Client: The target is a nucleoside-diphosphate sugar epimerase from Paenibacillus, with this sequence: MEREKDALVRHISRSHLELAKILHYKSEVAAHMAGLIGQIPDKNPAFADNETLLSQSVNVTRNVTSYLSSLADLEEALATNLGLVVKELESGEGDE

The starting minibinder is: MEELARLLEEPKSEFEEVANELAEIVDENEGEGLSAESLEEVAEILRTLRAKIRTFAREADALA

Predicted structure:
């Protein structure tokens, strides 16, 4: 039981580091697109790719929003499961 | 797009901080195991992060 709880929390900890790496990657993508948009739209208004880049930036933003929403659901599930474990520990003697 | 990139620095930092806090809780209780109080602290940390994430999601959606 104790080793399983330690392993679970260590797993959650490492998972959060991986999620941070994914968020960093998404931030890098957003920053890169911002650089491209800043160089292209104002300096070459005849360049049709401006609409494509702006459309893709909306898609990236929506992807990030969906990802963040999914992460919130994950955190809720983890906290709920830990809450069940806590109740089991606190009521272990009470169930007697 | 620059706004989105800046927006994501805070969630990234929050996830890294949570990972560190969880690792510290486990390390501080190494050998003794996690108590119900320590697990409650972990759960509260995760719930706090969830609330922050939902706020970030709303901010990101507002940029779309």
């Amino acid at each position: 039981m104790e080793r399983e709880k330690d392993a679970l929390v260590r797993h959650i900890s490492r998972s959060h580091l991986e999620l941070a790496k994914i968020l960093h990657y998404k931030s890098e993508v957003a920053a890169h697109m911002a650089g491209l948009i800043g160089q292209i739209p104002d300096k070459n208004p005849a360049f049709a790719d401006n609409e494509t880049l702006l459309s893709q930036s909306v898609n990236v933003t929506r992807n990030v929003t969906s990802y963040l929403s999914s992460l919130a659901d994950l955190e809720e599930a983890l906290a709920t499961n830990l809450g069940l474990v806590v109740k089991e520990l606190e009521s272990g003697e009470g169930d007697e | 797009m620059e706004e989105l990139a800046r927006l994501l620095e805070e969630p990234k930092s929050e996830f890294e901080e949570v990972a560190n806090e969880l690792a510290e809780i486990v390390d501080e209780n190494e050998g003794e195991g996690l108590s119900a109080e320590s697990l409650e602290e972990v759960a509260e940390i995760l719930r706090t992060l969830r609330a922050k994430i939902r706020t970030f999601a709303r901010e990101a959606d507002a940029l779309a």

Consultant: All structures and outcomes here are computed predictions, untested by experiment.

Client: What does the binder mutation pair Phe15His/Phe56Val do to binding?

Consultant: It impairs predicted binding, so the starting design stays as the baseline. Binder Phe15, in the first helix, nestles among target His16, Leu19, Ala20, Leu23 and Leu71, while Phe56, in the second, only grazes target Leu68. The candidate cannot be placed reliably. A polar histidine probably suits that largely hydrophobic patch poorly, though the two mutations are not separated.

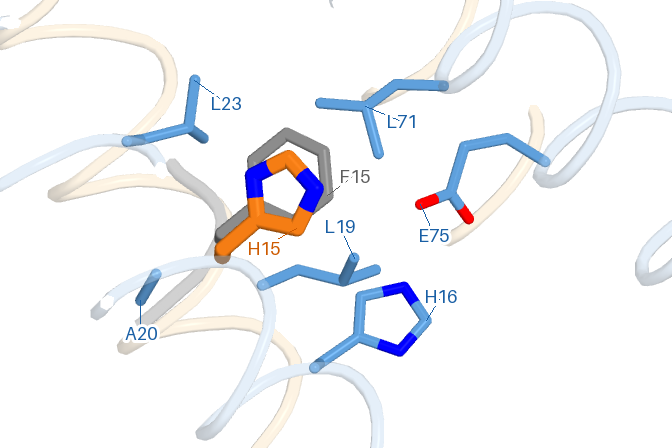
Phe15His beside target His16, Leu19, Ala20, Leu23 and Leu71, with the old side chain gray, the new one orange and target residues blue. Dashes in these pictures mark polar contacts in a single prediction; a bond that most other predictions lack is treated as absent in the text.

Client: Does binding rise after Leu22Ile/Leu49Pro?

Consultant: No, it is predicted to fall sharply, and the baseline stands. Binder Leu22 rests against target Ile12 and Ser13, and binder Leu49 against target Glu75. No dependable bound structure emerges. Proline lacks the backbone hydrogen a helix needs, so it may disrupt the second helix, while isoleucine may fit less well in the first.

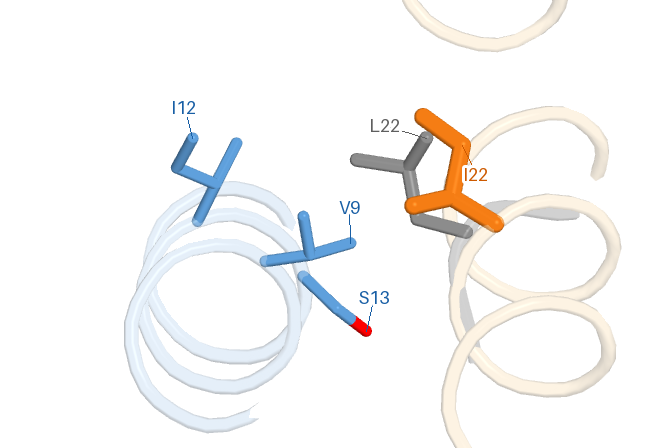
Leu22Ile, overlaid on the earlier design's pose, near target Val9, Ile12 and Ser13.

Client: Which way does Leu4Val/Leu39Trp shift affinity?

Consultant: Downward; predicted affinity drops steeply, so neither is kept. Binder Leu4 sits among target Ala30, Val60, Thr61 and Val64, and binder Leu39 meets target Lys5 and Val86. The candidate's placement is uncertain, but valine may leave a gap at one end of the interface while tryptophan crowds the other.

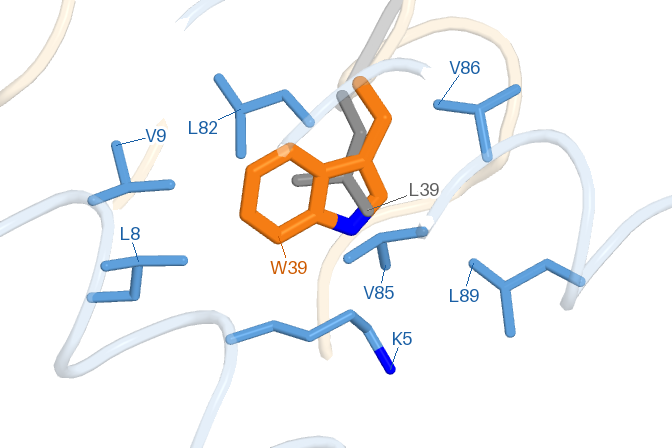
Leu39Trp, overlaid on the earlier design's pose, near target Lys5, Val9, Leu82, Val85 and Val86.

Client: What is the effect of Pro11Val?

Consultant: It greatly enhances predicted binding and becomes the baseline. Binder Pro11, in the first helix, only brushes target Leu23, whereas valine settles against both Leu23 and Leu68. Binder Glu9 also gains a hydrogen bond to target His24, although binder Arg54 loses its salt bridges. Valine probably helps by covering hydrophobic surface and allowing a more regular helix.

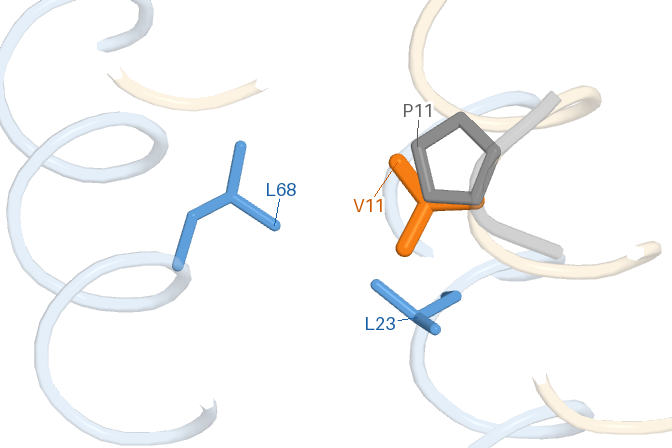
Pro11Val with target Leu23 and Leu68.

Client: Does Ala5Gln raise binding?

Consultant: No, predicted binding stays about flat, and the baseline holds. Binder Ala5 touches target Ala30 and Ala31 and makes a backbone hydrogen bond to Ser27. Glutamine lies against the same residues without that bond, which looks like an even trade.

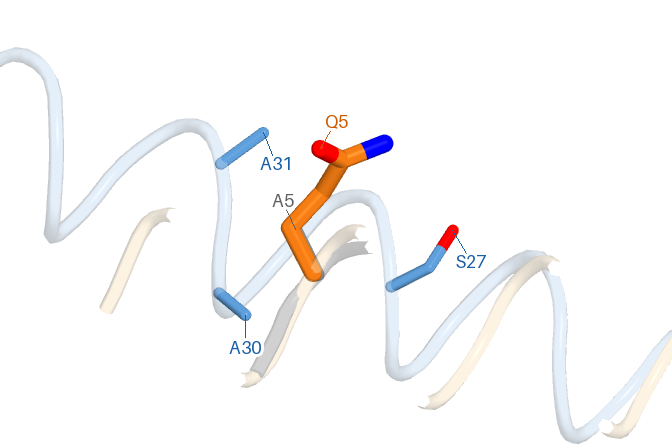
Ala5Gln with target Ser27, Ala30 and Ala31.

Client: Where does Glu40Tyr/Arg50Glu move affinity?

Consultant: In neither direction; predicted affinity is about the same, so the pair is set aside. Binder Tyr40 removes a negative charge near target Glu90 but hardly reaches Val86. Binder Glu50 puts a like charge beside target Glu76, while binder Arg54 regains salt bridges to Asp73 and Glu76. These effects may cancel.

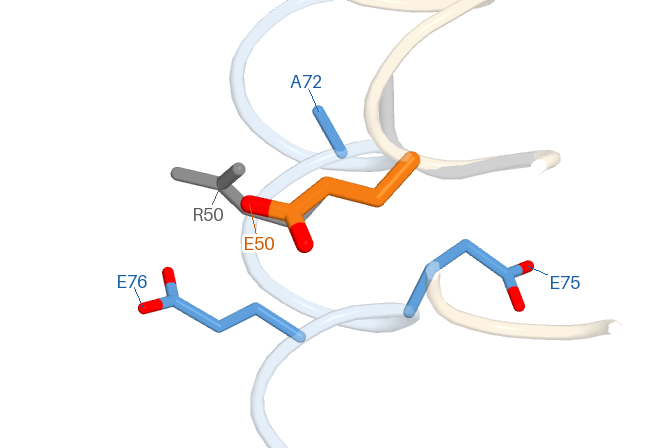
Arg50Glu with target Ala72, Glu75 and Glu76.

Client: What does Glu2Met/Phe56Trp do?

Consultant: It enhances predicted binding, and both mutations join the baseline. Binder Glu2 contacts target Ala34, and methionine covers Ala31 as well, plausibly a better match for these small nonpolar residues. Binder Trp56 skims target Leu68 just as phenylalanine does, and binder Arg54 recovers its salt bridge to target Asp73. Neither mutation can take the credit alone.

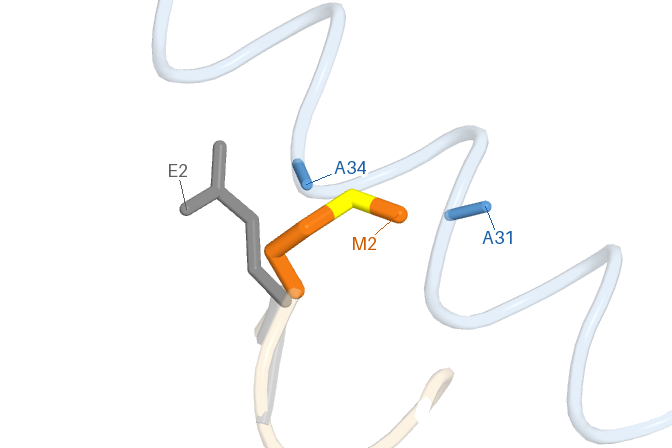
Glu2Met with target Ala31 and Ala34.

Client: Does binding go up with Leu22Met?

Consultant: No, it stays level in the prediction, so leucine remains. Binder Met22 keeps the contacts with target Ile12 and Ser13 and reaches His16, but binder Val18 loses its own contact with that histidine. The position seems to tolerate another flexible hydrophobic side chain without benefiting.

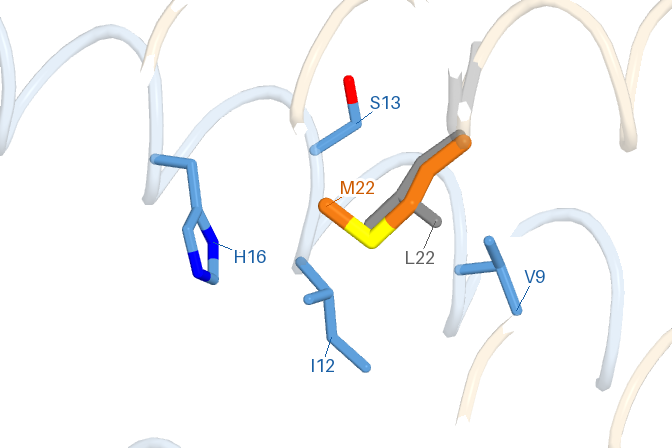
Leu22Met with target Val9, Ile12, Ser13 and His16.

Client: In which direction does Glu16Asp/Leu39Gln take affinity?

Consultant: Downward; a large drop is predicted, and the baseline is unchanged. Binder position 16 is marginal to target Leu17 and Ala20 with either acid. Binder Leu39, however, lies against target Lys5, Val85 and Val86, and glutamine keeps only Lys5. Losing the hydrophobic contact with those valines is the likelier cause, though aspartate also favors helices less than glutamate does.

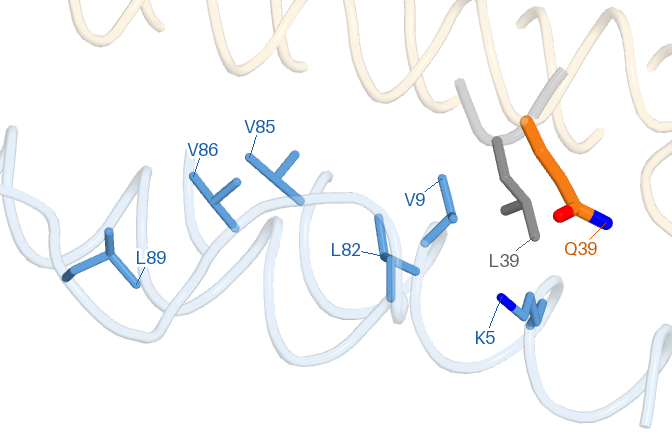
Leu39Gln with target Lys5, Val9, Leu82, Val85 and Val86.

Client: How does Ala64Leu affect binding?

Consultant: It leaves predicted binding essentially unchanged and is not adopted. The binder's terminal residue already touches target Thr61, and leucine adds Val58. An extra contact may be worth little on a chain end that is probably mobile.

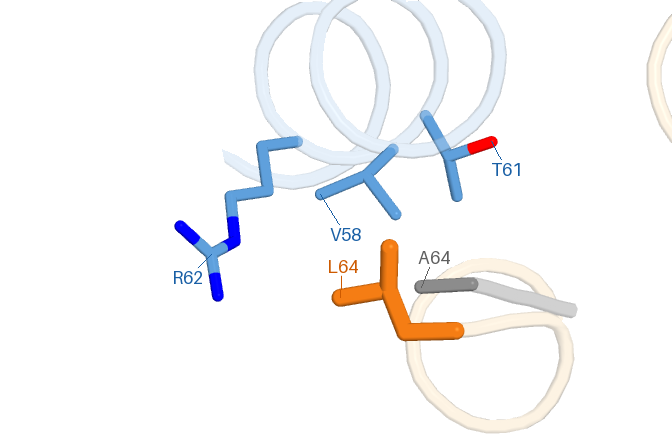
Ala64Leu with target Val58, Thr61 and Arg62.

Client: Is binding stronger after Leu8Arg/Phe15Ile?

Consultant: No, it is predicted to be far weaker, so both are dropped. Binder Leu8 fits against target Lys26, Ser27 and Val64, and binder Phe15 fills the patch around target Leu19, Leu23 and Leu71. The candidate has no trustworthy placement. Arginine would bring positive charge near target Lys26, and isoleucine lacks the ring's reach, so either could be responsible.

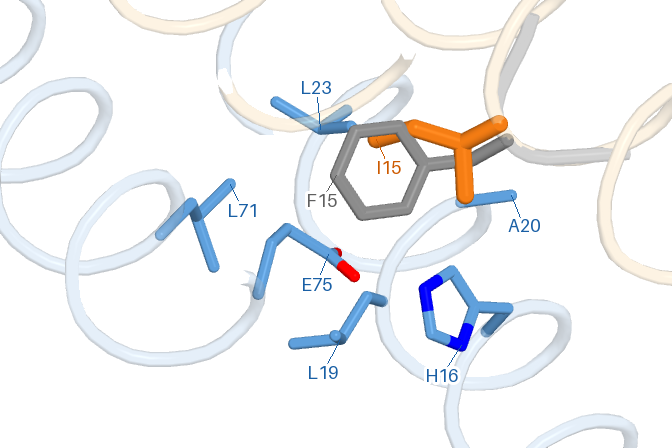
Phe15Ile, overlaid on the earlier design's pose, near target His16, Leu19, Ala20, Leu23 and Leu71.

Client: Which way does affinity go with Arg47Ala/Ala57Phe?

Consultant: Downward; predicted affinity drops, and the baseline stays. Shortening binder Arg47 gives up its contact with target Ala79. Binder Phe57 presses against target Thr65, Leu68 and Ser69, which alanine scarcely reaches, but binder Asp61 loses its contact and backbone hydrogen bond with Thr65. The ring may wedge this end of the helix away, so added contact need not mean a better fit.

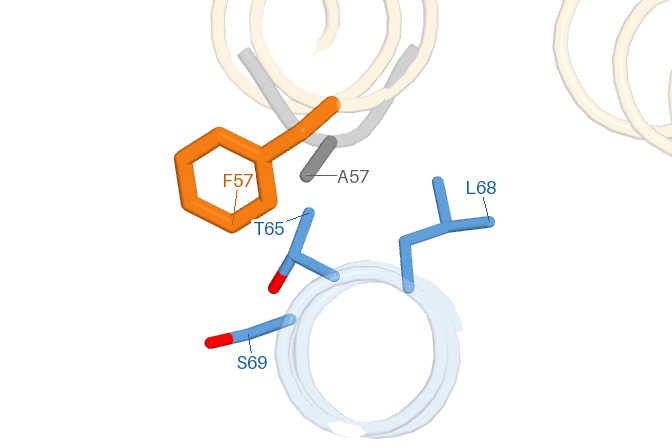
Ala57Phe with target Thr65, Leu68 and Ser69.

Client: What happens to binding with Leu4Ile/Val26Lys?

Consultant: Predicted binding is severely impaired, and neither carries forward. Binder Ile4 retains leucine's contacts with target Ala30, Thr61 and Val64. Binder Val26 lies against target Asp6, Val9 and Arg10, whereas lysine keeps only Asp6 and sets a positive charge near Arg10. The salt bridge from binder Asp27 to Arg10 also disappears. That points toward the lysine, without isolating it.

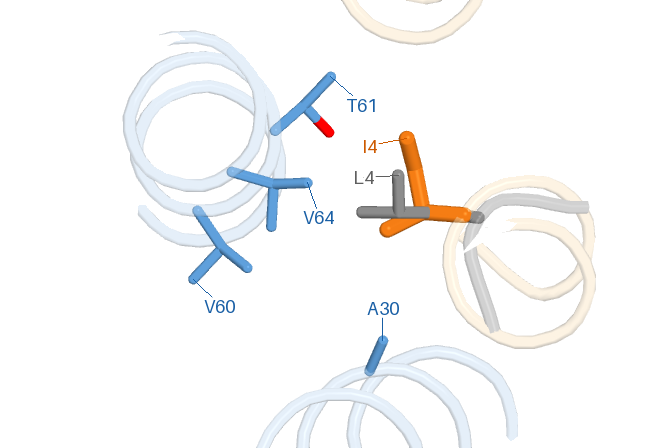
Leu4Ile with target Ala30, Val60, Thr61 and Val64.

Client: Does Glu16Leu/Asp27Thr increase binding?

Consultant: No, computed binding stays flat, so the baseline is retained. Binder Leu16 makes firmer contact with target Ala20 than glutamate does, while binder Thr27 gives up the salt bridge to target Arg10. Either the gain offsets the loss or neither matters much.

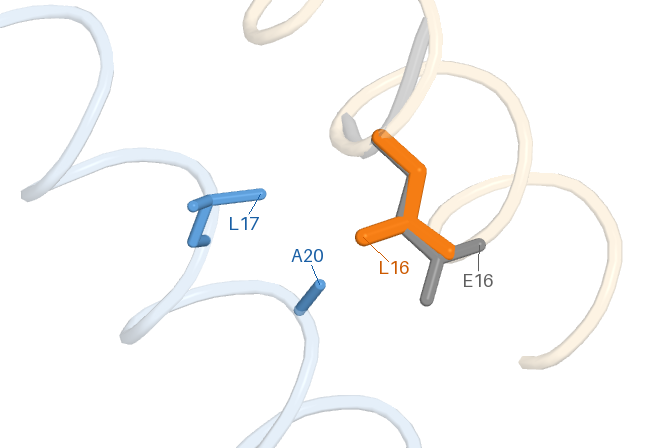
Glu16Leu with target Leu17 and Ala20.

Client: How does Ile53Asn/Ala57Gln shift affinity?

Consultant: Downward, by a wide predicted margin, and the pair is discarded. Binder Ile53 contacts target Leu68, Leu71 and Ala72, and asparagine loses Leu68. Binder Gln57 leans on target Ser69, while binder Asp61 loses its hydrogen bond to target Thr65. A polar amide probably suits those leucines poorly, and a larger residue at 57 may again crowd the helix.

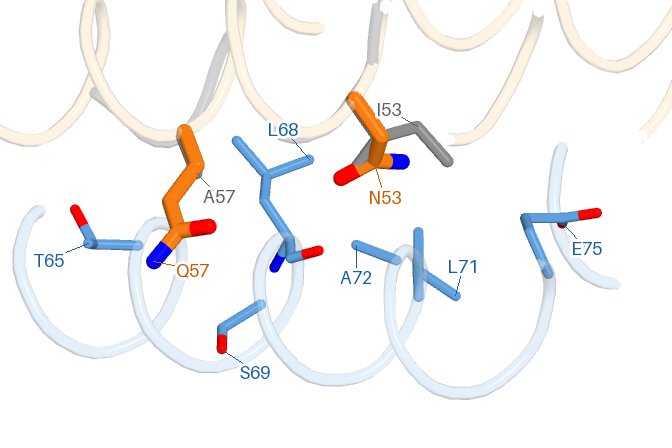
Ile53Asn/Ala57Gln with target Thr65, Leu68, Ser69, Leu71 and Ala72.

Client: What does Glu9Arg/Arg54Lys do to binding?

Consultant: It leaves modelled binding about the same and is not kept. Binder Arg9 loses glutamate's hydrogen bonds to target His24 and Ser27. Binder Lys54 still touches target Ala72 but lacks arginine's salt bridge to Asp73. These polar links appear dispensable, perhaps because water competes for the same groups.

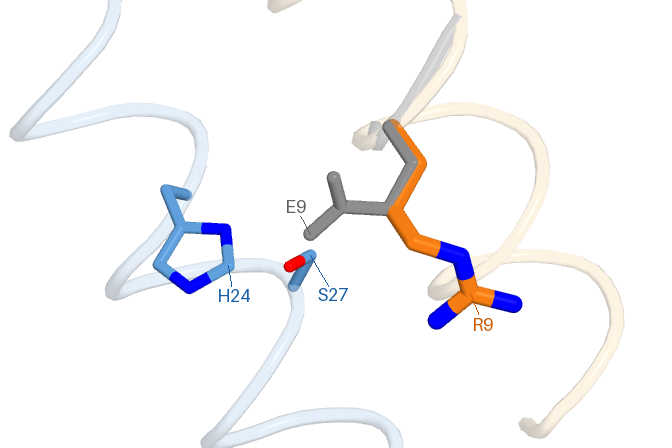
Glu9Arg with target His24 and Ser27.

Client: Does binding rise after Met1Ser/Ala5Gln?

Consultant: Yes, it is predicted to rise, and this becomes the baseline. Binder Met1 lies against target Ala30, Met33, Ala34 and Ser57, whereas serine only grazes the alanines. Binder Gln5 contacts target Ser27 and Ala31, without alanine's backbone hydrogen bond. Ala5Gln alone is neutral on an earlier baseline, which suggests a role for serine or the combination. The contacts, mostly losses, do not explain the gain.

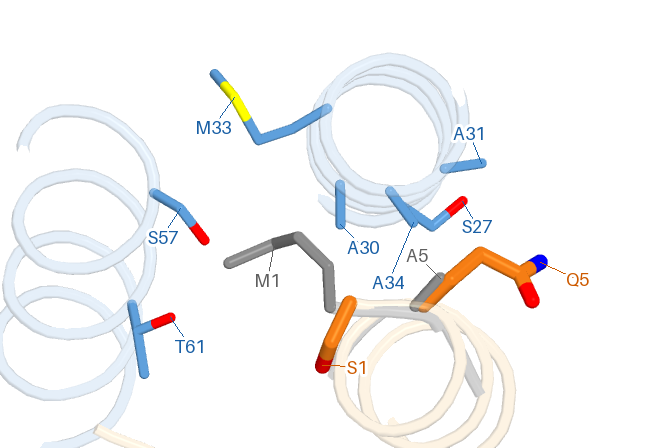
Met1Ser/Ala5Gln with target Ser27, Ala30, Ala31, Met33, Ala34 and Ser57.

Client: Which design is best overall?

Consultant: The one carrying Met1Ser/Glu2Met/Ala5Gln/Pro11Val/Phe56Trp. It is predicted to bind far better than the start, with a confidently modelled interface. Its sequence is: SMELQRLLEEVKSEFEEVANELAEIVDENEGEGLSAESLEEVAEILRTLRAKIRTWAREADALA

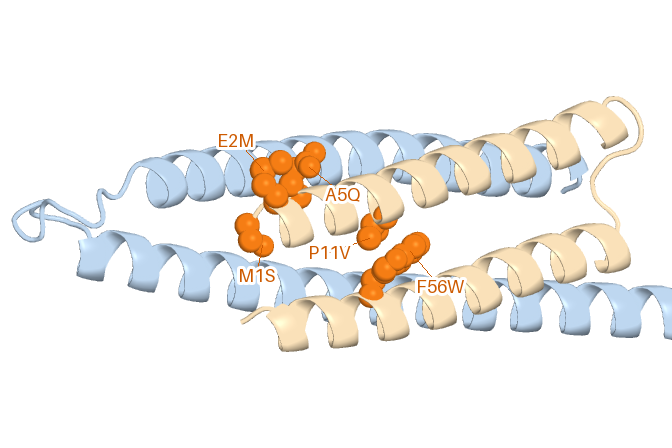
The whole final complex, with the target pale blue, the binder pale orange and side chains that differ from the start as orange spheres.

Client: What does this target want from a binder?

Consultant: The predictions favor two helices presenting a hydrophobic face of well-sized side chains. The clearest lesson is valine in place of proline at binder position 11, against target Leu23 and Leu68. They also favor keeping the binder's aromatic Phe15 by target Leu19, Leu23 and Leu71, Leu4 and Leu8 by target Val64, Val26 by target Val9, Leu39 by target Val86, and Ile53 by target Leu68 and Leu71. Those preferences are inferred from paired mutations, so they are less certain.

Binder position 22 accepts leucine or methionine, and 57 seems best left small. Met2 with Trp56, and Ser1 with Gln5, are favored as pairs, while the polar contacts at binder positions 9, 27 and 54 look negotiable. The predictions argue against proline within the helices, polar or charged replacements on the hydrophobic face, and large size changes where a side chain already fits.